Shaping a nanobody against a CARDB domain-containing protein

A histidine, able both to hydrogen bond and to offer a flat ring for packing, sits on a beta strand of the target, a CARDB domain-containing protein from Paenibacillus. The binder is a nanobody placed against this strand and its neighbours. All structures here are modelled, so read every effect on binding as a prediction, not a measurement.

Target sequence: MSIFRLDAVEYGRIDARYIQSVDLTITNTGGEAFDVLIHGYYPHGVYYVGLVHAAAGATVTVPDITNQNLTFSLLLVTNINYTYSTQITVHAKNQGQLVAVFSNSDFYAIE

Starting nanobody: DVQLVESGGGLVQPGGSLRLSCAASGFTSSIPIMGWFRQAPGKEREFIGAISWSAGVPIYAVSEWGRFTISRDNSKNTLYLQMNSLRPEDTAVYYCAALLNNVVININFWDYWGQGTLVTVSS

Predicted complex (target, then binder):
Amino acid sequence: MSIFRLDAVEYGRIDARYIQSVDLTITNTGGEAFDVLIHGYYPHGVYYVGLVHAAAGATVTVPDITNQNLTFSLLLVTNINYTYSTQITVHAKNQGQLVAVFSNSDFYAIE
Amino acid sequence: DVQLVESGGGLVQPGGSLRLSCAASGFTSSIPIMGWFRQAPGKEREFIGAISWSAGVPIYAVSEWGRFTISRDNSKNTLYLQMNSLRPEDTAVYYCAALLNNVVININFWDYWGQGTLVTVSS
Repeated sequence: MSIFRLDAVEYGRIDARYIQSVDLTITNTGGEAFDVLIHGYYPHGVYYVGLVHAAAGATVTVPDITNQNLTFSLLLVTNINYTYSTQITVHAKNQGQLVAVFSNSDFYAIE
Repeated sequence: DVQLVESGGGLVQPGGSLRLSCAASGFTSSIPIMGWFRQAPGKEREFIGAISWSAGVPIYAVSEWGRFTISRDNSKNTLYLQMNSLRPEDTAVYYCAALLNNVVININFWDYWGQGTLVTVSS
């Protein structure tokens, strides 16, 4: 299992006040299919759960995960024991406008 | 016609083990993803985990990790849930579900559901 976490807080490095929703894209650059369980957390509980099946070489997008400009975390849990083949792109939006793009380097990753 | 039928529920003592089965029938091809849910009295339906046809390795909700094991026998089109070290709070109706797509935008929306099987963990 591998884990990727993105945190957004008010006035933080990733400033939640400007993030209304995100589009999450996962690209499998490896030869083995894997799944990703996606959680959106507010400080007091889970606000979103989704699941992606990424075949070898596939790109899968989960649109409009709504964060409502509140402090949140995205937690991505995979059923593989490595992080190299999991490419992540996050398009952060506010009122329909793209305000930031995050990638693997913005996630805290654990194998 | 498409059916998912759970079995193996029953009464078990705390600390015990139980294996649930879900037989899938009526599907025209392999089912890409199958999963387990449960619903305790007075609570919302809760995702336990899933296993895909091609990966063969299950994925679990974080809260259920360690005590439950999901497996799938593709030749029998059957999904299993092995539950160990059972606790009274594991008492719930357990549901099998199937997904024909590769994305679940909302975890509570799957294409097919079983009728459920009751598990009671009590002295």

Numbering runs sequentially along each chain, and the histidine is target H53. The binder's CDR3 loop lies alongside target Y48 to H53, held by backbone hydrogen bonds. CDR1 touches target L51 and H53, while CDR2 reaches H53, D35 to L37, T78 and N79. Each mutant is made from the working design, the best so far, and compared with it.

Is the nanobody predicted to bind better with V104->R, in CDR3, where the valine pairs its backbone with target L51 and rests against it? No, predicted binding is far worse. The mutant has no reliable placement on the target, probably because a long, charged side chain fits poorly in a snug, nonpolar spot.

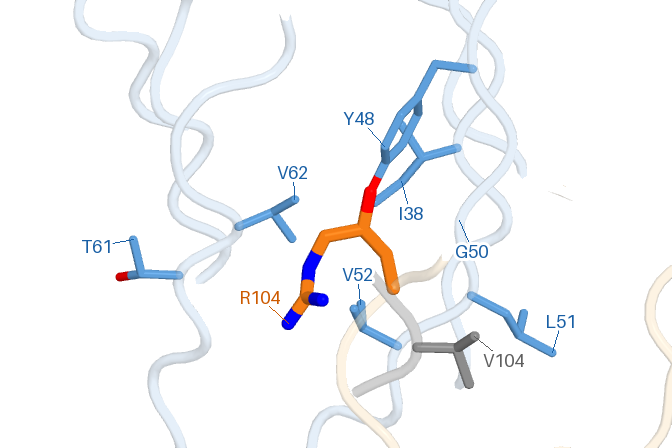
V104->R near target G50, L51 and V52, with the old side chain gray, the new one orange and target residues blue. Dashes in these pictures mark polar contacts in a single prediction; the text follows the consensus of the predictions, so the two can differ.

Binder S54, in CDR2, hydrogen bonds to target H53. Is S54->N a gain, a loss or neutral? It is predicted to be neutral, so serine stays. Asparagine also bonds to H53, while binder V103 loses touch with target V60. Either small polar residue seems able to do this job.

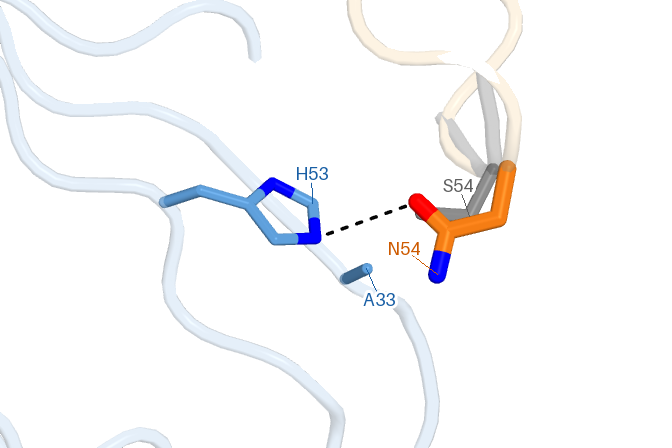
S54->N beside target A33 and H53.

In CDR1, I33 lies against target L51 and H53. Is I33->P harmful or helpful to the complex? It is predicted to be very harmful. No dependable bound arrangement emerges. Proline reaches less far and restricts the backbone, so it may both remove packing and distort the loop.

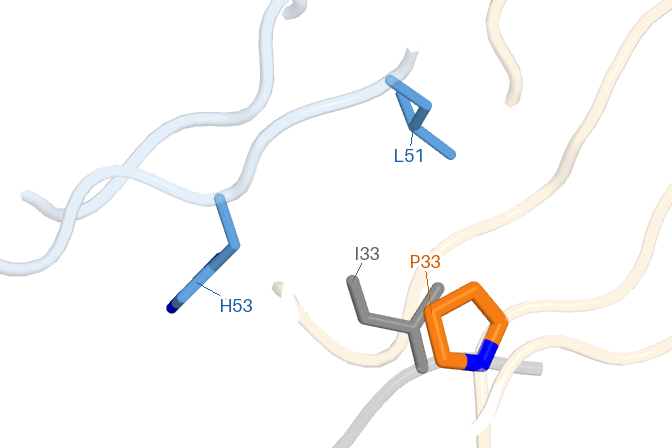
I33->P with target L51 and H53.

Is weaker binding predicted for I33->F, which replaces that same isoleucine on target L51 and H53? No, better binding is expected, and this becomes the working design. Phenylalanine keeps both contacts and adds target D35, while binder W65 picks up target I3 and V77. The broad ring probably covers this patch more fully.

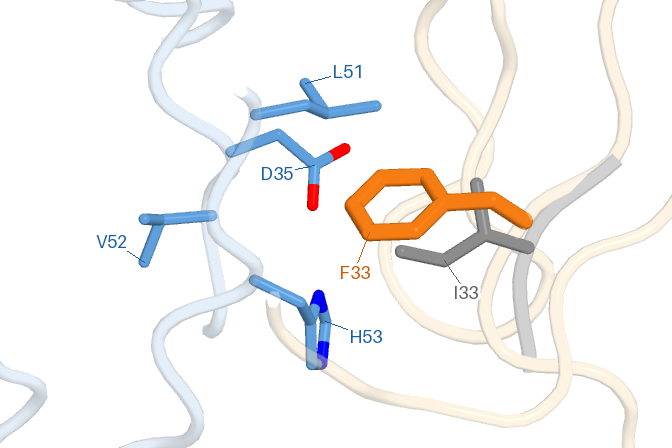
I33->F among target D35, L51, V52 and H53.

Does V104->L favour or disfavour binding, given the valine's backbone pairing and packing with target L51? It is predicted to disfavour binding strongly, leaving no trustworthy model of the complex. Since nonpolar leucine fares very badly too, as arginine does, charge alone cannot be the explanation. Valine's small size and strand-friendly branching next to the backbone are the likelier requirements.

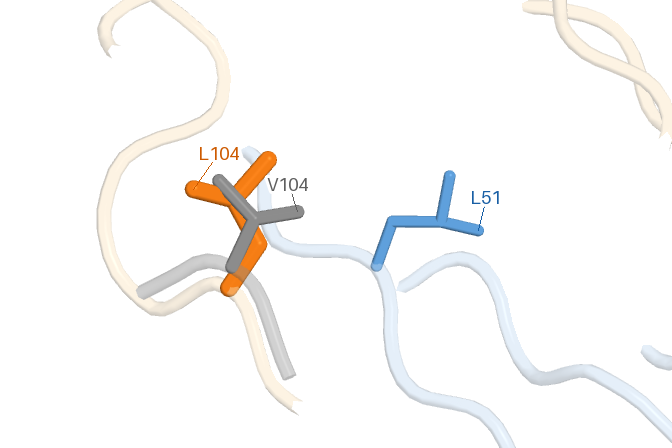
V104->L next to target L51.

N106, in CDR3, only grazes target V49. Is the nanobody expected to bind better with N106->Q? No, predicted binding is about the same, and asparagine stays. The longer glutamine settles against target Y48, but binder V62 leaves target H39 and binder W65 leaves target I3. The gain and losses may offset each other.

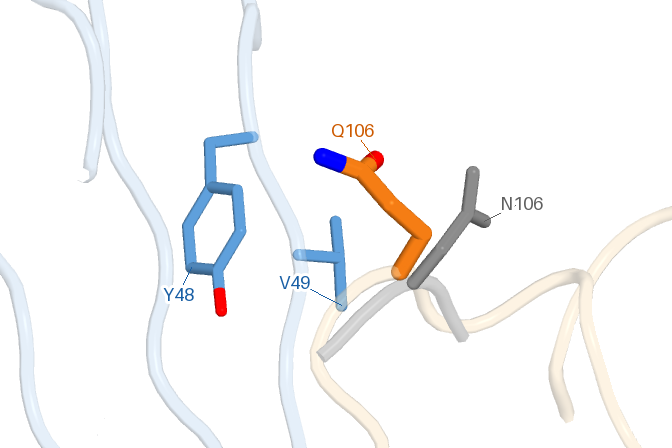
N106->Q beside target Y48 and V49.

I59, in CDR2, nestles against target D35, V36, L37 and T78. Does I59->H count as a gain, a loss or neutral? It is a large predicted loss, and the binder can no longer be placed with confidence. A flat, polar ring is probably a poor substitute for a branched hydrocarbon on this partly nonpolar patch.

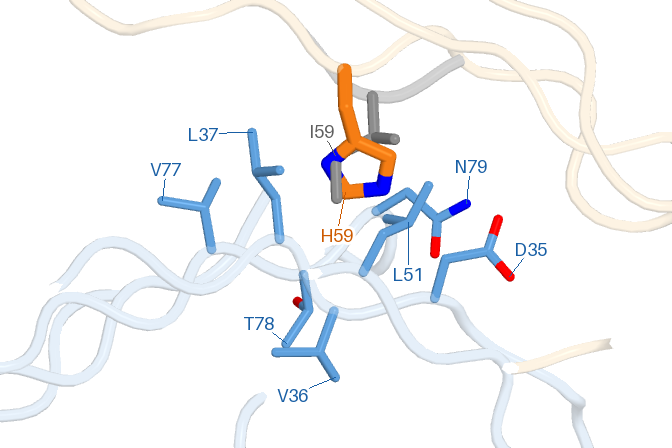
I59->H among target D35, V36, L37 and T78.

Nearby in CDR2, V57 touches target N79 and makes a backbone hydrogen bond to it. Is V57->T harmful or helpful when combined with I59->F, which replaces the isoleucine on target D35 to L37 and T78? The pair is predicted to be very harmful. Threonine retains the N79 contacts. Phenylalanine keeps D35 and L37 but trades V36 and T78 for target L51, which binder W110 stops touching. The ring may be crowding that tryptophan, although neither swap is tested alone.

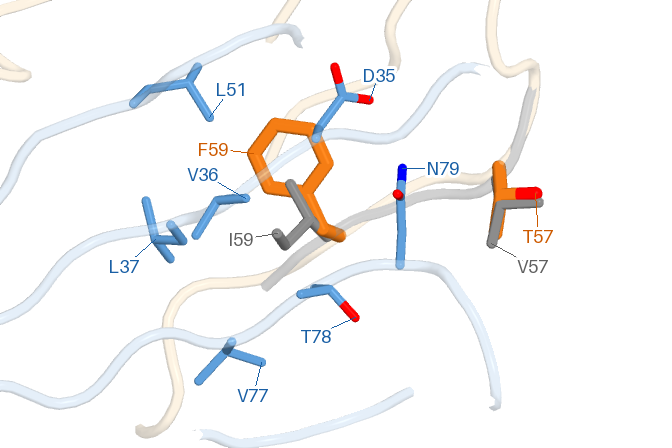
V57->T and I59->F with target D35, L37, L51, T78 and N79.

Is weaker binding expected from S54->R with I59->F, changing both the serine bonded to target H53 and the isoleucine on the patch around target L37? Yes, much weaker binding is predicted. No convincing complex forms, so there are no new contacts to interpret. Suspicion falls on binder F59, shared with the previous mutant, but the bulky arginine could also contribute.

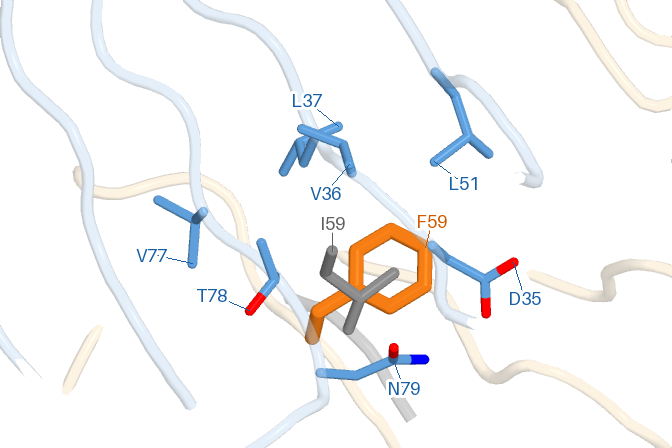
The I59->F swap of this pair, near target D35, V36, L37 and T78.

Does N106->S, shortening the CDR3 residue that brushes target V49, favour or disfavour binding? It is predicted to disfavour binding. Serine makes only glancing contact with target Y48 and V49, while binder V62 parts from target H39 and binder W65 from target V77. The local contacts do not clearly explain the decline.

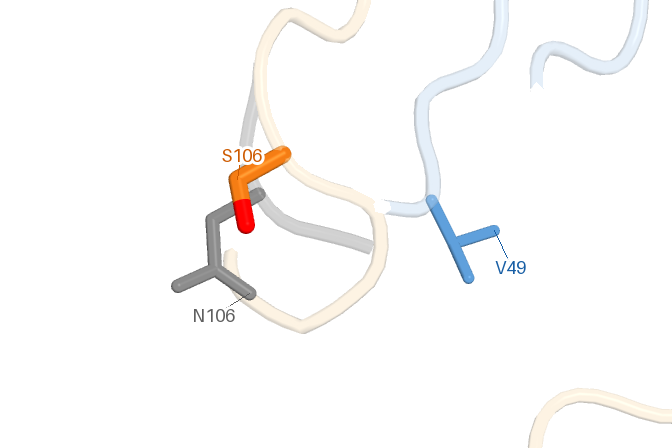
N106->S next to target V49.

N102, in CDR3, leans on target H53 and pairs with its backbone. Is predicted binding better with N102->R? No, it is computed to be about the same, and the swap is not kept. Arginine preserves both interactions, although binder W65 loses target M1, I3 and V77. The tolerance may arise because the hydrogen bond here uses only main-chain atoms.

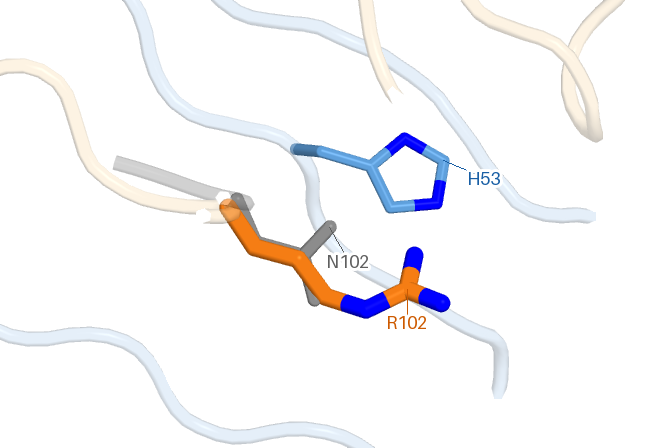
N102->R beside target H53.

Further along CDR3, I107 packs against target V49 and shares a backbone hydrogen bond with it. Is I107->M a gain, a loss or neutral? It is a predicted loss. Methionine spreads over target V49, G50 and L51, but the backbone bond disappears, as do the contacts of binder V62 with target H39 and binder W65 with target V77. Touching more residues apparently does not make up for disrupted strand pairing.

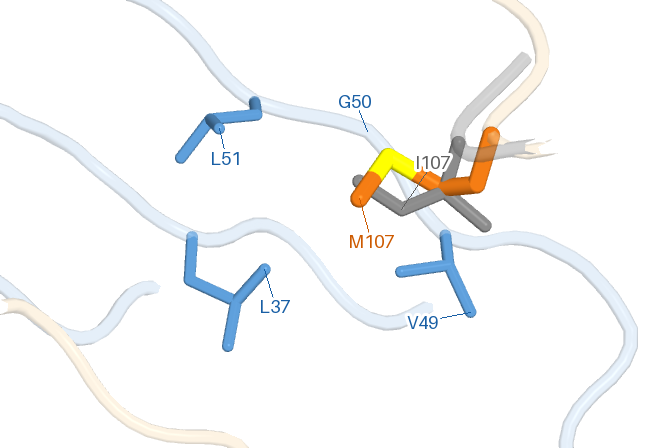
I107->M among target L37, V49, G50 and L51.

I105, also in CDR3, makes a backbone hydrogen bond to target Y48. Does I105->W harm or help the complex? It is predicted to do great harm, and the binder's position becomes uncertain. The large indole ring may simply not fit while the loop stays aligned with the target strand.

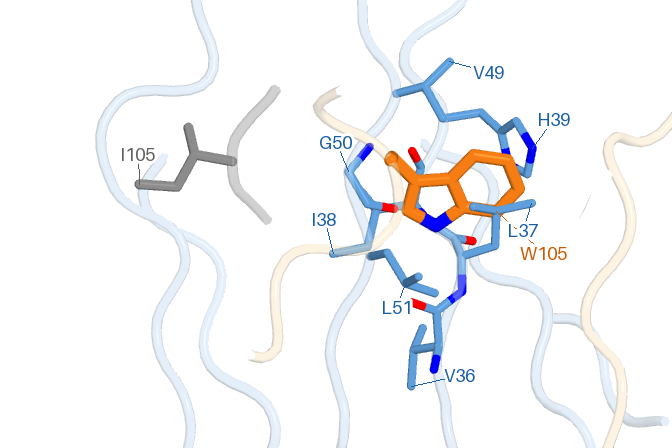
I105->W, with the mutant laid onto the earlier design's pose, near target L37, H39, V49 and L51.

Binder S52, in CDR2, hydrogen bonds to target D35. Should S52->N be expected to bind less well than the working design? No, better binding is expected, and the swap is carried forward. Asparagine bonds to target H53 instead and packs against it. Binder S54 gives up its own bond to H53, and binder V62 loses target H39. The amide's extra reach plausibly lets it engage the histidine more effectively.

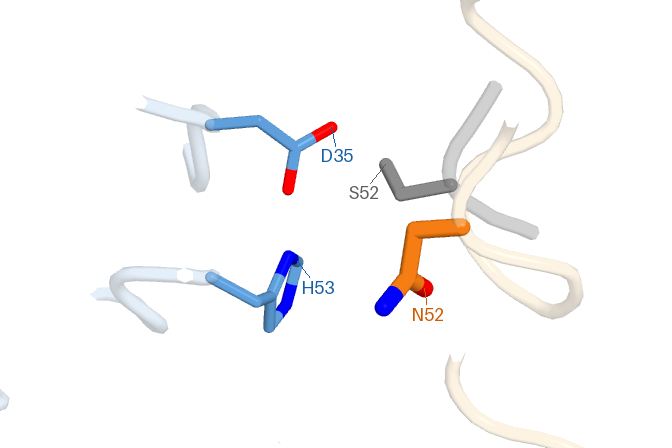
S52->N with target D35 and H53.

A55 in CDR2 scarcely reaches target H53, and F109 in CDR3 has no lasting target contact. Do A55->G and F109->D together favour or disfavour binding? They are predicted to favour binding, and both enter the working design. Neither new residue touches the target consistently, so contacts do not explain the gain. Glycine might ease a turn and aspartate might suit an exposed position, but neither can be credited separately.

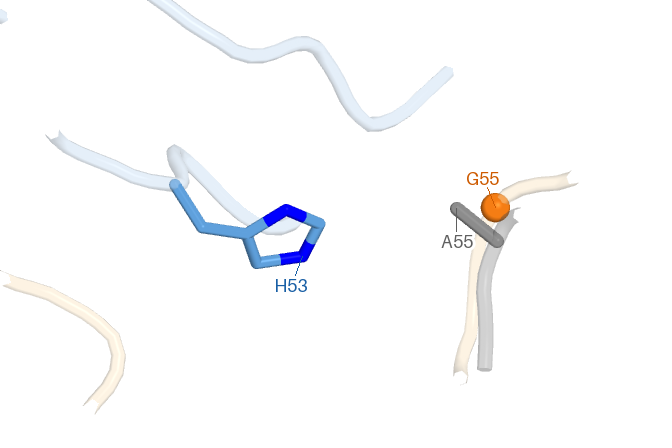
The A55->G swap of this pair, near target H53.

Is the nanobody predicted to bind better with I105->S, at the CDR3 position whose backbone bonds to target Y48? No, modelled binding is far worse. Serine merely skims Y48, and the bond is gone. Binder N102 also loses its backbone pairing with target H53, binder N52 its packing on H53, and binder I59 its contact with target D35. New contacts from binder F47, I59 and W65 to target V49, V77 and I3, respectively, do not compensate. Taken with the tryptophan mutant, this suggests that a medium-sized nonpolar side chain keeps the loop aligned.

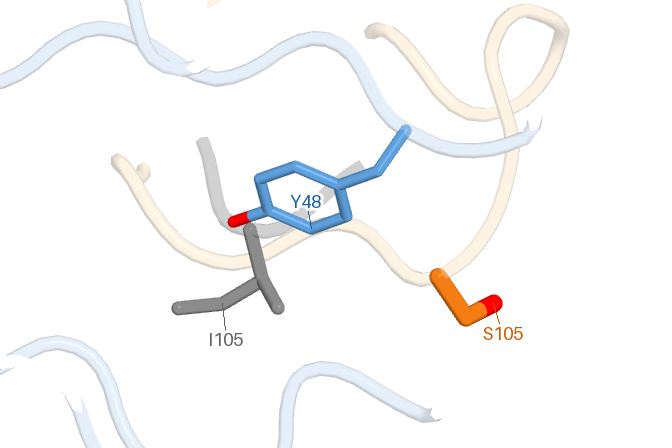
I105->S beside target Y48, with the old binder laid onto the new pose.

The best design overall carries I33->F, S52->N, A55->G and F109->D, and is predicted to bind far better than the starting nanobody.

Its sequence: DVQLVESGGGLVQPGGSLRLSCAASGFTSSIPFMGWFRQAPGKEREFIGAINWSGGVPIYAVSEWGRFTISRDNSKNTLYLQMNSLRPEDTAVYYCAALLNNVVININDWDYWGQGTLVTVSS

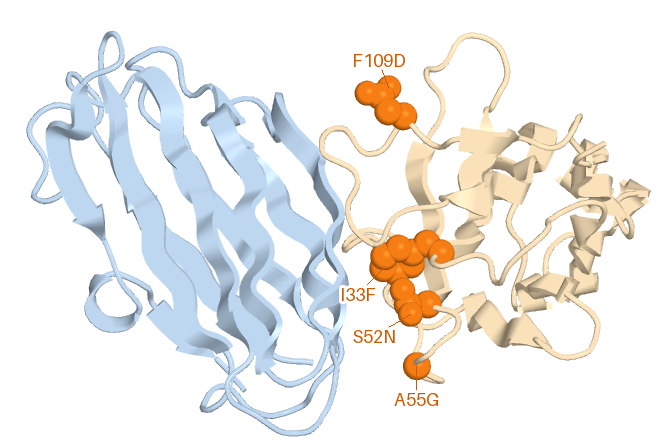
The whole final complex, with the target pale blue, the binder pale orange and side chains that differ from the start as orange spheres.

The predictions favour a binder whose CDR3 runs along the target like an extra strand, with binder N102, V104, I105 and I107 making backbone hydrogen bonds to target H53, L51, Y48 and V49, respectively. Side chains matter even where the backbone makes the bond. Positions 104, 105 and 107 do best with nonpolar, beta-branched residues, whereas 102 accepts asparagine or arginine and 106 accepts either amide.

Around that strand, the models favour an aromatic ring at binder position 33 over target D35, L51 and H53, asparagine at 52 against H53, and isoleucine at 59 on the patch around target L37. Binder F47, V57 and W110 add contacts with target L37, N79 and L51, respectively, and binder G55 and D109 are favoured as a pair. In the binder, the predictions argue against proline at 33, rings at 59, longer side chains at 104, very large or small polar ones at 105, serine at 106 and methionine at 107.